# A nanobody interface on a Planctomycetaceae monooxygenase

The nanobody covers a surface of helix, loop and strand on an antibiotic biosynthesis monooxygenase from Planctomycetaceae. Its CDR1, CDR2 and framework meet a helical stretch and the following loop, while CDR3 reaches across to the strands. All structures here are modeled, so every effect on binding is a prediction, not a measurement.

Target sequence: MIYVNVLLTVREAADVPEIRQLLQKQGELSRAEPGCLRFEVYQSKNDSKVFILNEHWESQTALDAHRLAEAYTTIYVPRVLPRVDRVPHPSGLVQ

Starting nanobody: QVQLVESGGGLVQAGGSLRLSCAASGSISSFPLIGWYRQAPGKQREVVATSINERKTYYADSVKGRFTISRDNDKNTVDLQMNNLKPEDTADYYCRAFRFTDGYDIVGYWGQGTQVTVSS

Folding the sequences together gives this model.
Amino acid sequence: MIYVNVLLTVREAADVPEIRQLLQKQGELSRAEPGCLRFEVYQSKNDSKVFILNEHWESQTALDAHRLAEAYTTIYVPRVLPRVDRVPHPSGLVQ
Amino acid sequence: QVQLVESGGGLVQAGGSLRLSCAASGSISSFPLIGWYRQAPGKQREVVATSINERKTYYADSVKGRFTISRDNDKNTVDLQMNNLKPEDTADYYCRAFRFTDGYDIVGYWGQGTQVTVSS
Repeated sequence: MIYVNVLLTVREAADVPEIRQLLQKQGELSRAEPGCLRFEVYQSKNDSKVFILNEHWESQTALDAHRLAEAYTTIYVPRVLPRVDRVPHPSGLVQ
Repeated sequence: QVQLVESGGGLVQAGGSLRLSCAASGSISSFPLIGWYRQAPGKQREVVATSINERKTYYADSVKGRFTISRDNDKNTVDLQMNNLKPEDTADYYCRAFRFTDGYDIVGYWGQGTQVTVSS
């Protein structure tokens, strides 16, 4: 089980509406990928520029495949990442 | 650092062809994602074509059937063959390569660009 929490901060407020739509589509495509157990996109209520990706992957193989799949290669990398500051937090579950 | 150098741009008439080439200072086989982007005057930079893990390609809808991306391991280049060019293909064309790190980071590299002008 691979857990990743990604913090994205949109650099320009004018980009927020488009980034939200792109991340919505990214989440939709990612949830349909083999080995994706969760892909949820949250927008902060305190700061509309801030988004959180909460990701659960079945295995490292599933995550490696995700990084070469449609959502990642056609939306996330080319259209989202140029307009955000990204801080990934690969995580362990605390129980 | 990785350096990417584009070449092959220029002026061409509509219906013509150009071949762009992106030379990398390191091995292109080390980049799971490498491709071509373009920026027309007054527009945002957009993806044109991506070579994925040497086995898959992605094309933007506006160029499907006209453009072909390929990796040339002998020349250590990623090439974009552009056929049946249209005035709307006029843009600065950029090569971009990505590496993934074990720390879940994504490292992207841009070339400096090559200008393509398609005249009617």

Numbering is sequential along each chain. Every replacement is in the nanobody, and the contact partners named belong to the target. Each mutant is made from and compared with the baseline, the best design so far.

## Around the target's T73 and V77

What follows from L33A in CDR1 with F100Y in CDR3? L33 rests against T73 and V77, and F100 against R67, L68 and Y72.

Prediction: The mutant ranks worse, and its placement is uncertain. Alanine may leave a gap, or the added hydroxyl may fit poorly.

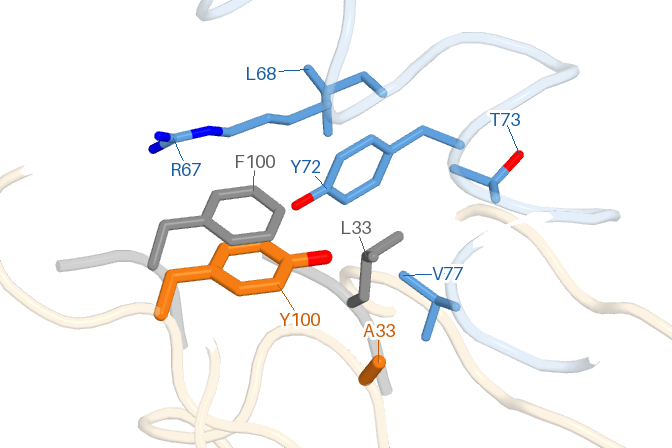
F100Y and L33A near target R67, L68, Y72, T73 and V77, with old side chains gray, new ones orange and target residues blue. Only one of the repeated predictions is pictured each time, with dashes for its possible hydrogen bonds; the text follows the consensus of the predictions, so the two can differ.

How does Y58L in CDR2 fare with I106V in CDR3? Y58 touches T74, while I106 meets Y72, L81 and R86.

Prediction: The pair is disfavored by the calculation, which finds no reliable binding geometry. Both side chains shrink, so lost packing is plausible, but neither can be singled out.

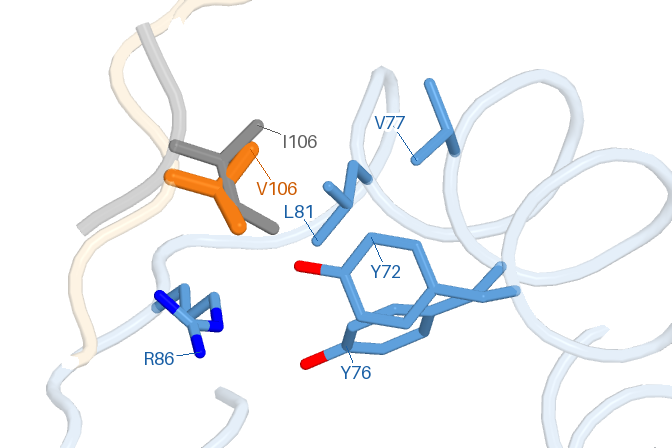
I106V near target Y72, L81 and R86.

What about L33V, beside T73 and V77, with I106G, beside Y72, L81 and R86?

Prediction: Predicted affinity falls sharply, and no dependable pose emerges. Glycine removes the side chain and loosens the backbone, which probably compounds any packing lost with valine.

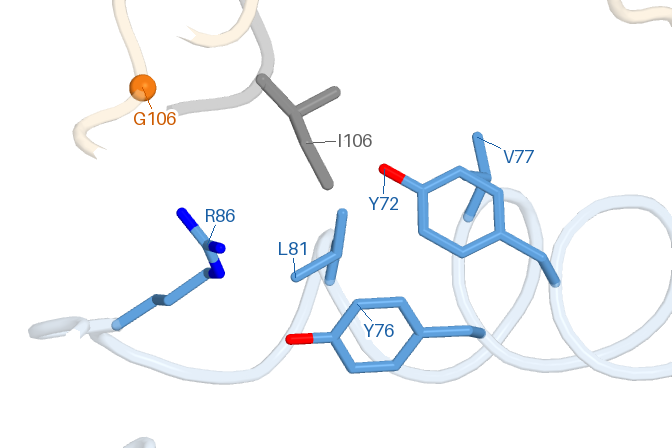
I106G near target Y72, L81 and R86.

Suppose the same residues, with the same nonpolar contacts, undergo L33E and I106F instead?

Prediction: This mutant ranks far worse and cannot be placed reliably. Burying a charge near target V77 is likely costly, and a rigid ring may not fit where isoleucine does. The starting design remains the baseline.

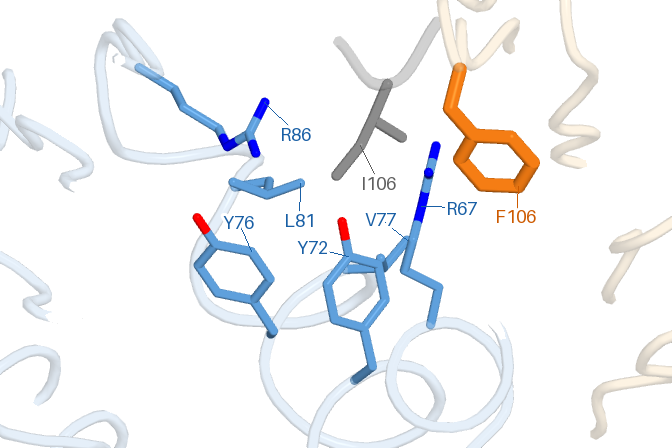
I106F laid onto the baseline's pose, near target R67, Y72, L81 and R86.

## CDR3 aromatics and their surroundings

What comes of I52P in CDR2 with Y104F in CDR3? I52 touches T73. Y104 lies against V4, L63 and P90, with a backbone hydrogen bond to R86.

Prediction: The ranking is about the same, so neither replacement is kept. Both positions retain their contacts, F104 adds P88, and nanobody T50 now touches P78 and hydrogen-bonds to the T73 backbone. The tyrosine hydroxyl appears dispensable on this nonpolar patch.

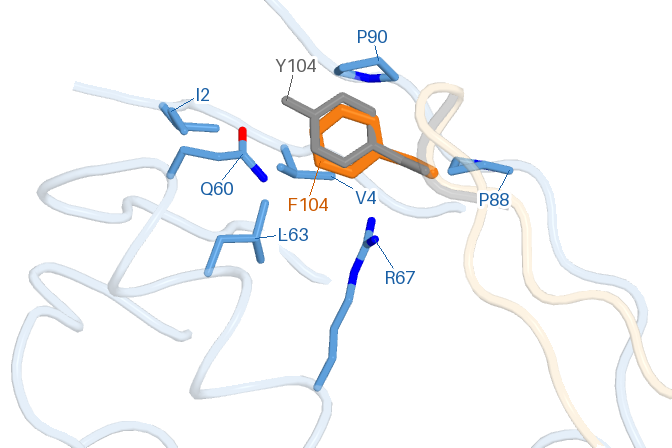
Y104F near target V4, L63, P88 and P90.

What if Y58L, at the T74 contact, accompanies F100L, at the contact with R67, L68 and Y72?

Prediction: Predicted affinity is essentially unchanged, and the baseline stays. L58 still meets T74, but L100 keeps only R67. New contacts may compensate: nanobody Y37 reaches P82, and the G103 backbone hydrogen-bonds to R67.

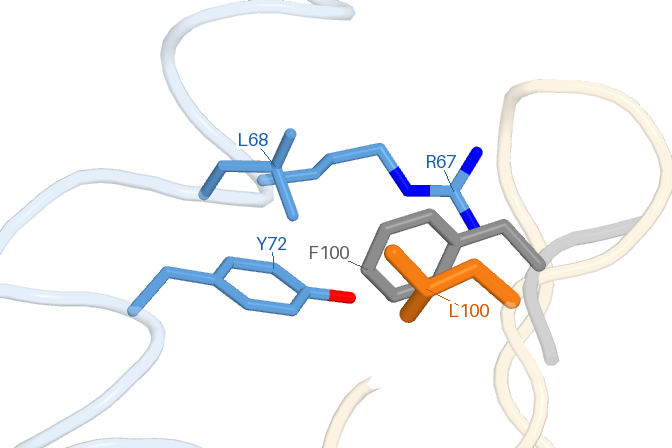
F100L near target R67, L68 and Y72.

Nanobody F98, in CDR3, leans on V77. What does F98M do alone?

Prediction: It ranks about level and is not adopted. Methionine also touches V77, and nanobody Y104 picks up P88. A flexible nonpolar chain apparently substitutes for the ring.

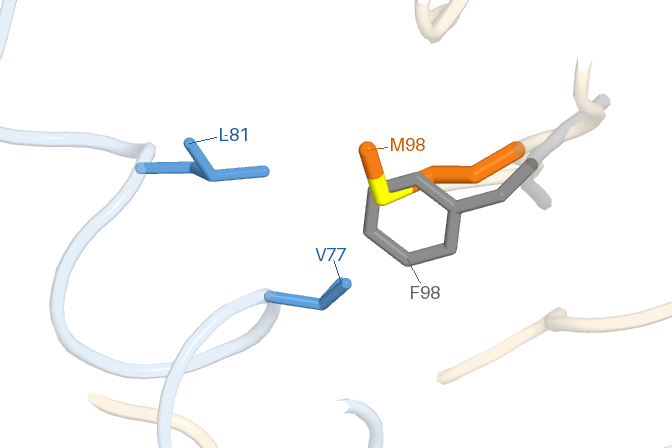
F98M near target V77 and L81.

And F98R at that V77 contact, together with G103K at a CDR3 position lacking a steady partner?

Prediction: These replacements are predicted to destabilize the complex. The pose is unresolved, but arginine's charge may suit valine poorly, and lysine could disturb the loop.

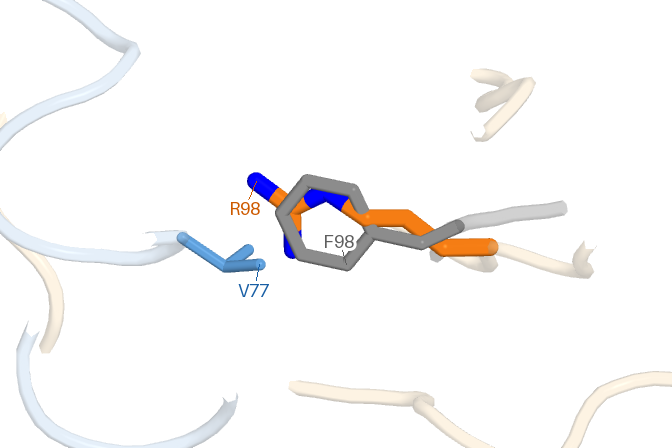
F98R near target V77.

How does L33T, facing T73 and V77, combine with Y104L, facing V4, L63 and P90?

Prediction: The combination is expected to hurt, and its contacts cannot be assigned with confidence. Threonine is shorter and more polar than leucine, while L104 may cover the strand surface less fully than a ring.

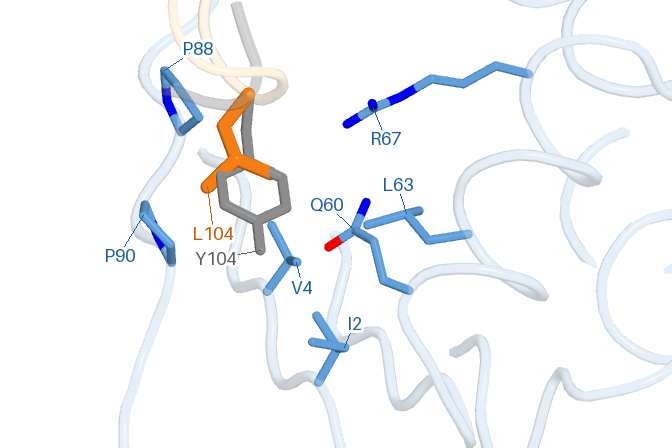
Y104L near target V4, L63 and P90.

## CDR1 and CDR2 beside the target's L68 and T73

What is the effect of L33I with K56R? L33 contacts T73 and V77, while K56 in CDR2 has no consistent partner.

Prediction: Predicted affinity rises, and both replacements enter the baseline. I33 keeps the same partners. R56 hydrogen-bonds to T73 and the L68 backbone, and nanobody D105 gains a salt bridge with R86. Arginine's broad array of donors probably contributes, though this pair does not isolate it.

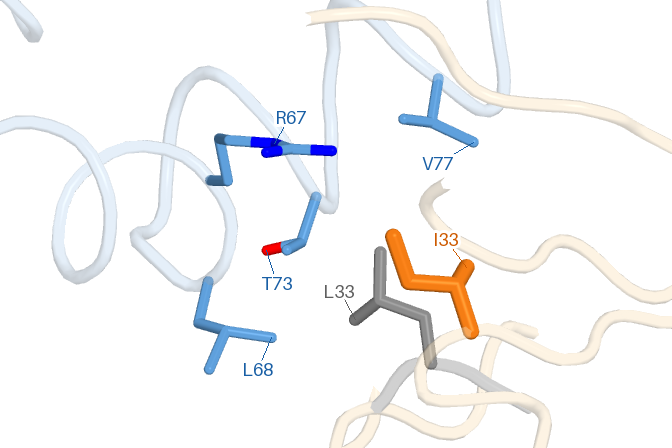
L33I near target L68, T73 and V77.

In CDR1, P32 only grazes L68, and I33 sits against T73 and V77. Where do P32S and I33F lead?

Prediction: The calculation strongly disfavors them and yields no trustworthy pose. Phenylalanine may crowd the site, while losing proline could alter the loop's shape.

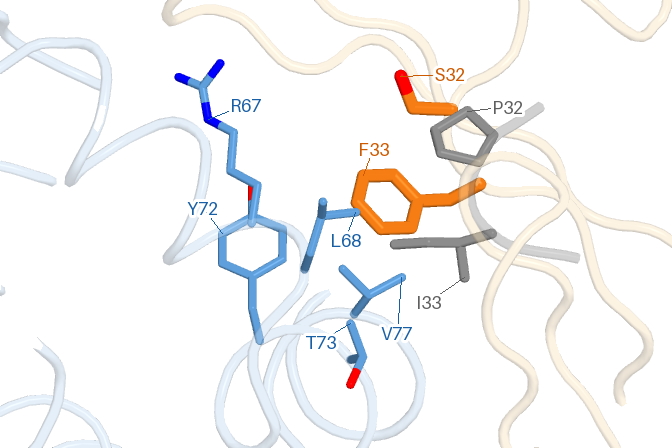
I33F and P32S near target L68, Y72, T73 and V77.

What does R56N do to a design whose arginine bonds to T73 and the L68 backbone?

Prediction: Predicted affinity drops steeply. N56 has no lasting contact, and nanobody I33 loses T73. This lone replacement shows that position 56 matters in the model: asparagine can form hydrogen bonds but is probably too short to reach.

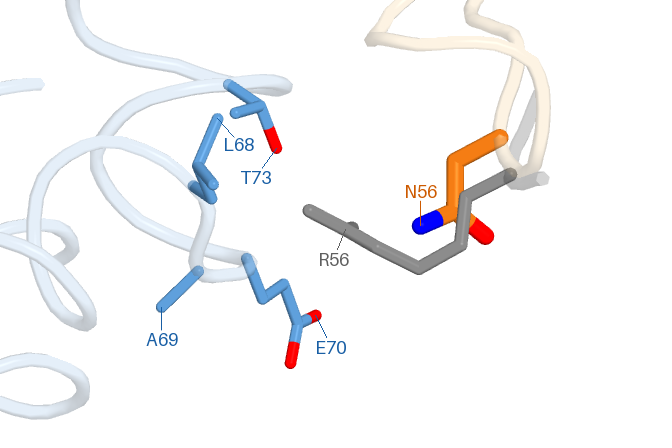
R56N near target L68, A69, E70 and T73.

How do N53T and F100Y compare with the baseline? N53 in CDR2 brushes L68, and F100 now lies against R67 and L68.

Prediction: The mutant ranks far worse, without a dependable placement. F100Y has now appeared in two disfavored pairs, casting suspicion on its hydroxyl without proving it responsible.

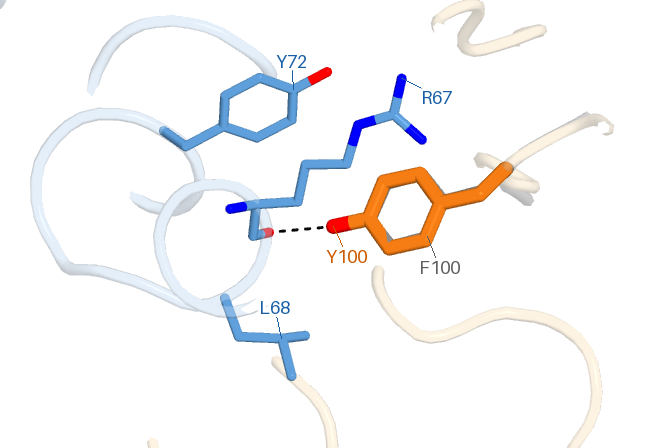
F100Y near target R67, L68 and Y72.

## The CDR3 turn at the target's R67

What happens with I52V and G103P? I52 contacts T73, while G103 makes only glancing contact with R67.

Prediction: The pair is favored by the calculation and becomes the baseline. V52 retains T73, P103 lightly touches Q60, L63 and R67, and the backbone of nanobody D102 gains a hydrogen bond to R67. Proline may hold the turn in a suitable shape, although valine could also contribute.

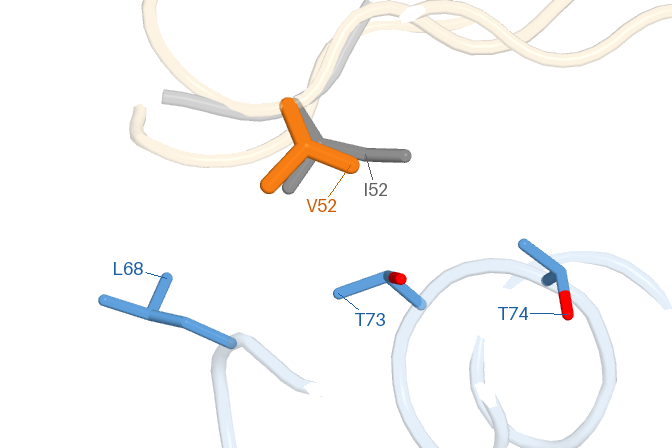
I52V near target L68, T73 and T74.

On this baseline, how does F100L alone affect the contact with R67 and L68?

Prediction: It is expected to hurt. Leucine keeps both partners, and nanobody I106 gains Y72 and V77, so the contacts do not explain the loss. The earlier neutral result with F100L involved Y58L and a different baseline, suggesting that context matters.

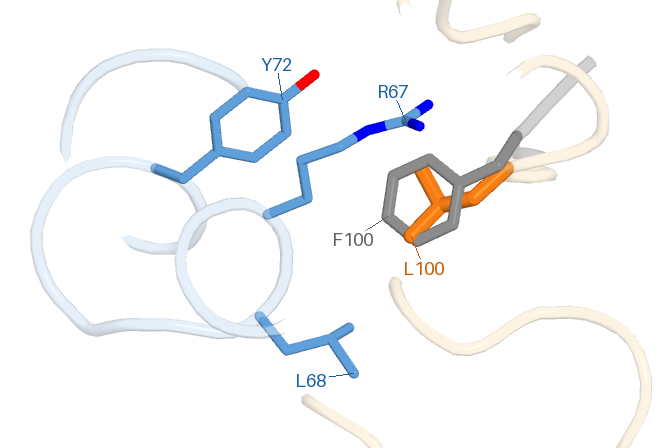
F100L beside target R67, L68 and Y72.

What of N53W with P103N? N53 skims L68, and P103 skims Q60, L63 and R67.

Prediction: The mutant ranks worse. Yet W53 settles against L68, and N103 meets Q60 and makes a backbone hydrogen bond to R67. These gains do not account for the outcome; losing proline's rigidity may outweigh them.

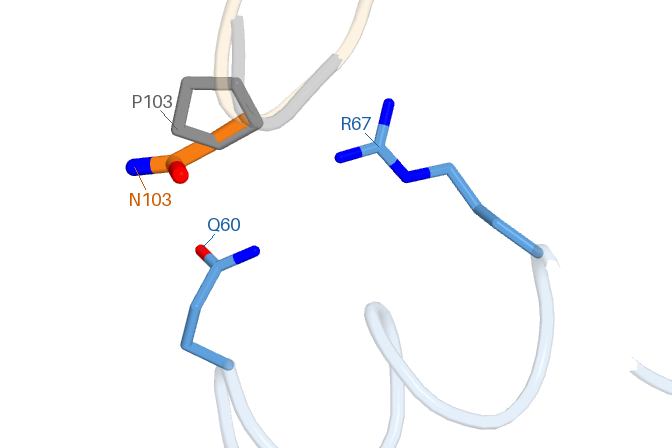
P103N near target Q60 and R67.

D102 in CDR3 bonds to R67 through its backbone. What does D102G change?

Prediction: It is predicted to stabilize the complex and is carried forward. Glycine preserves the bond, while nanobody I106 gains Y72 and D105 loses its R86 salt bridge. Glycine may ease a strained turn next to proline, though the contacts alone give no clear reason.

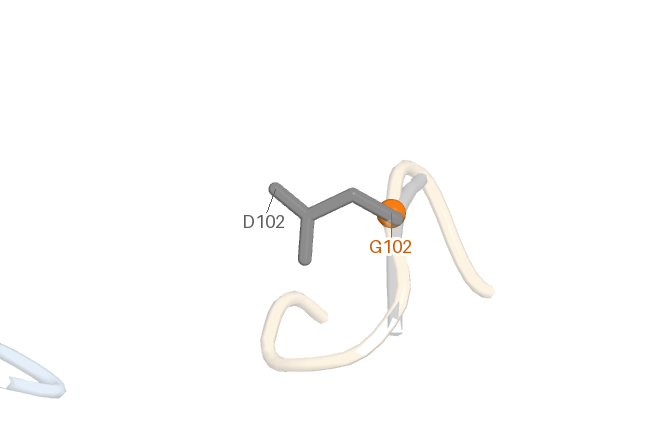
D102G, with no target residue close enough to be drawn.

## The target's strand surface and T74

What results from Y58D with Y104F? Y58 touches T74, while Y104 meets V4, L63 and P90 and bonds through its backbone to R86.

Prediction: The mutant ranks better, and both replacements are kept. D58 still touches T74, F104 retains its contacts and adds I2, and nanobody R56 regains a hydrogen bond to T73. Phenylalanine may suit the nonpolar patch, but its earlier pairing was neutral, so credit cannot go to it alone.

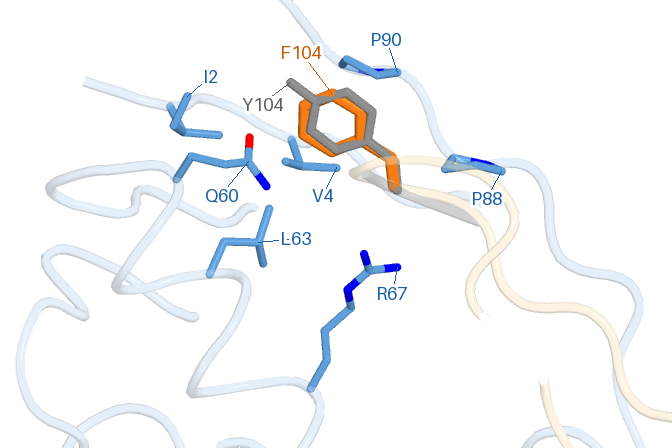
Y104F near target I2, V4, L63 and P90.

## The whole interface

This last mutant is the best overall and ranks far better than the start. It carries L33I, I52V, K56R, Y58D, D102G, G103P and Y104F, and its interface is modeled with confidence.

Final nanobody: QVQLVESGGGLVQAGGSLRLSCAASGSISSFPIIGWYRQAPGKQREVVATSVNERRTDYADSVKGRFTISRDNDKNTVDLQMNNLKPEDTADYYCRAFRFTGPFDIVGYWGQGTQVTVSS

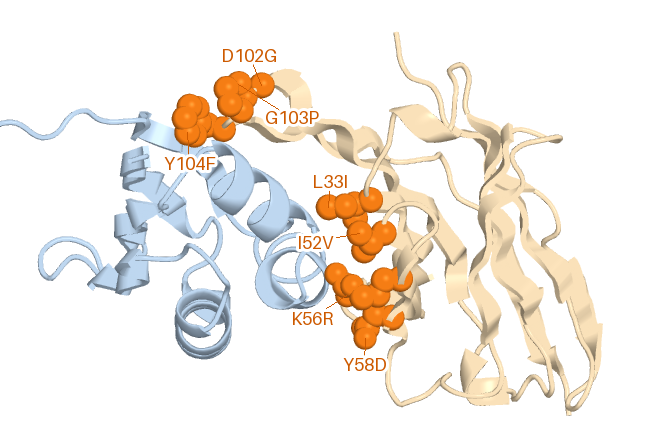
The final complex, with the target pale blue, the nanobody pale orange and side chains that differ from the start as orange spheres.

The predictions favor nonpolar packing supported by well-placed hydrogen bonds. Nanobody I33 and V52 supply aliphatic contacts around target T73, framework Y37 and V47 cover P78, and position 98 accepts phenylalanine or methionine against V77. The clearest polar preference is arginine at 56, which reaches target T73 and the backbones of L68 and A69.

In CDR3, the favored arrangement has phenylalanine at 100 against R67 and L68, and a glycine-proline turn at 102 and 103 that offers its backbone to R67. An aromatic ring at 104 covers the patch formed by I2, V4, L63 and P90, and isoleucine at 106 meets Y72.

Single replacements argue against asparagine at 56 and, with proline at 103, leucine at 100. Paired replacements suggest, less directly, avoiding small, polar or aromatic residues at 33, arginine at 98, tyrosine at 100, leucine at 104, and either shrinking or enlarging the isoleucine at 106.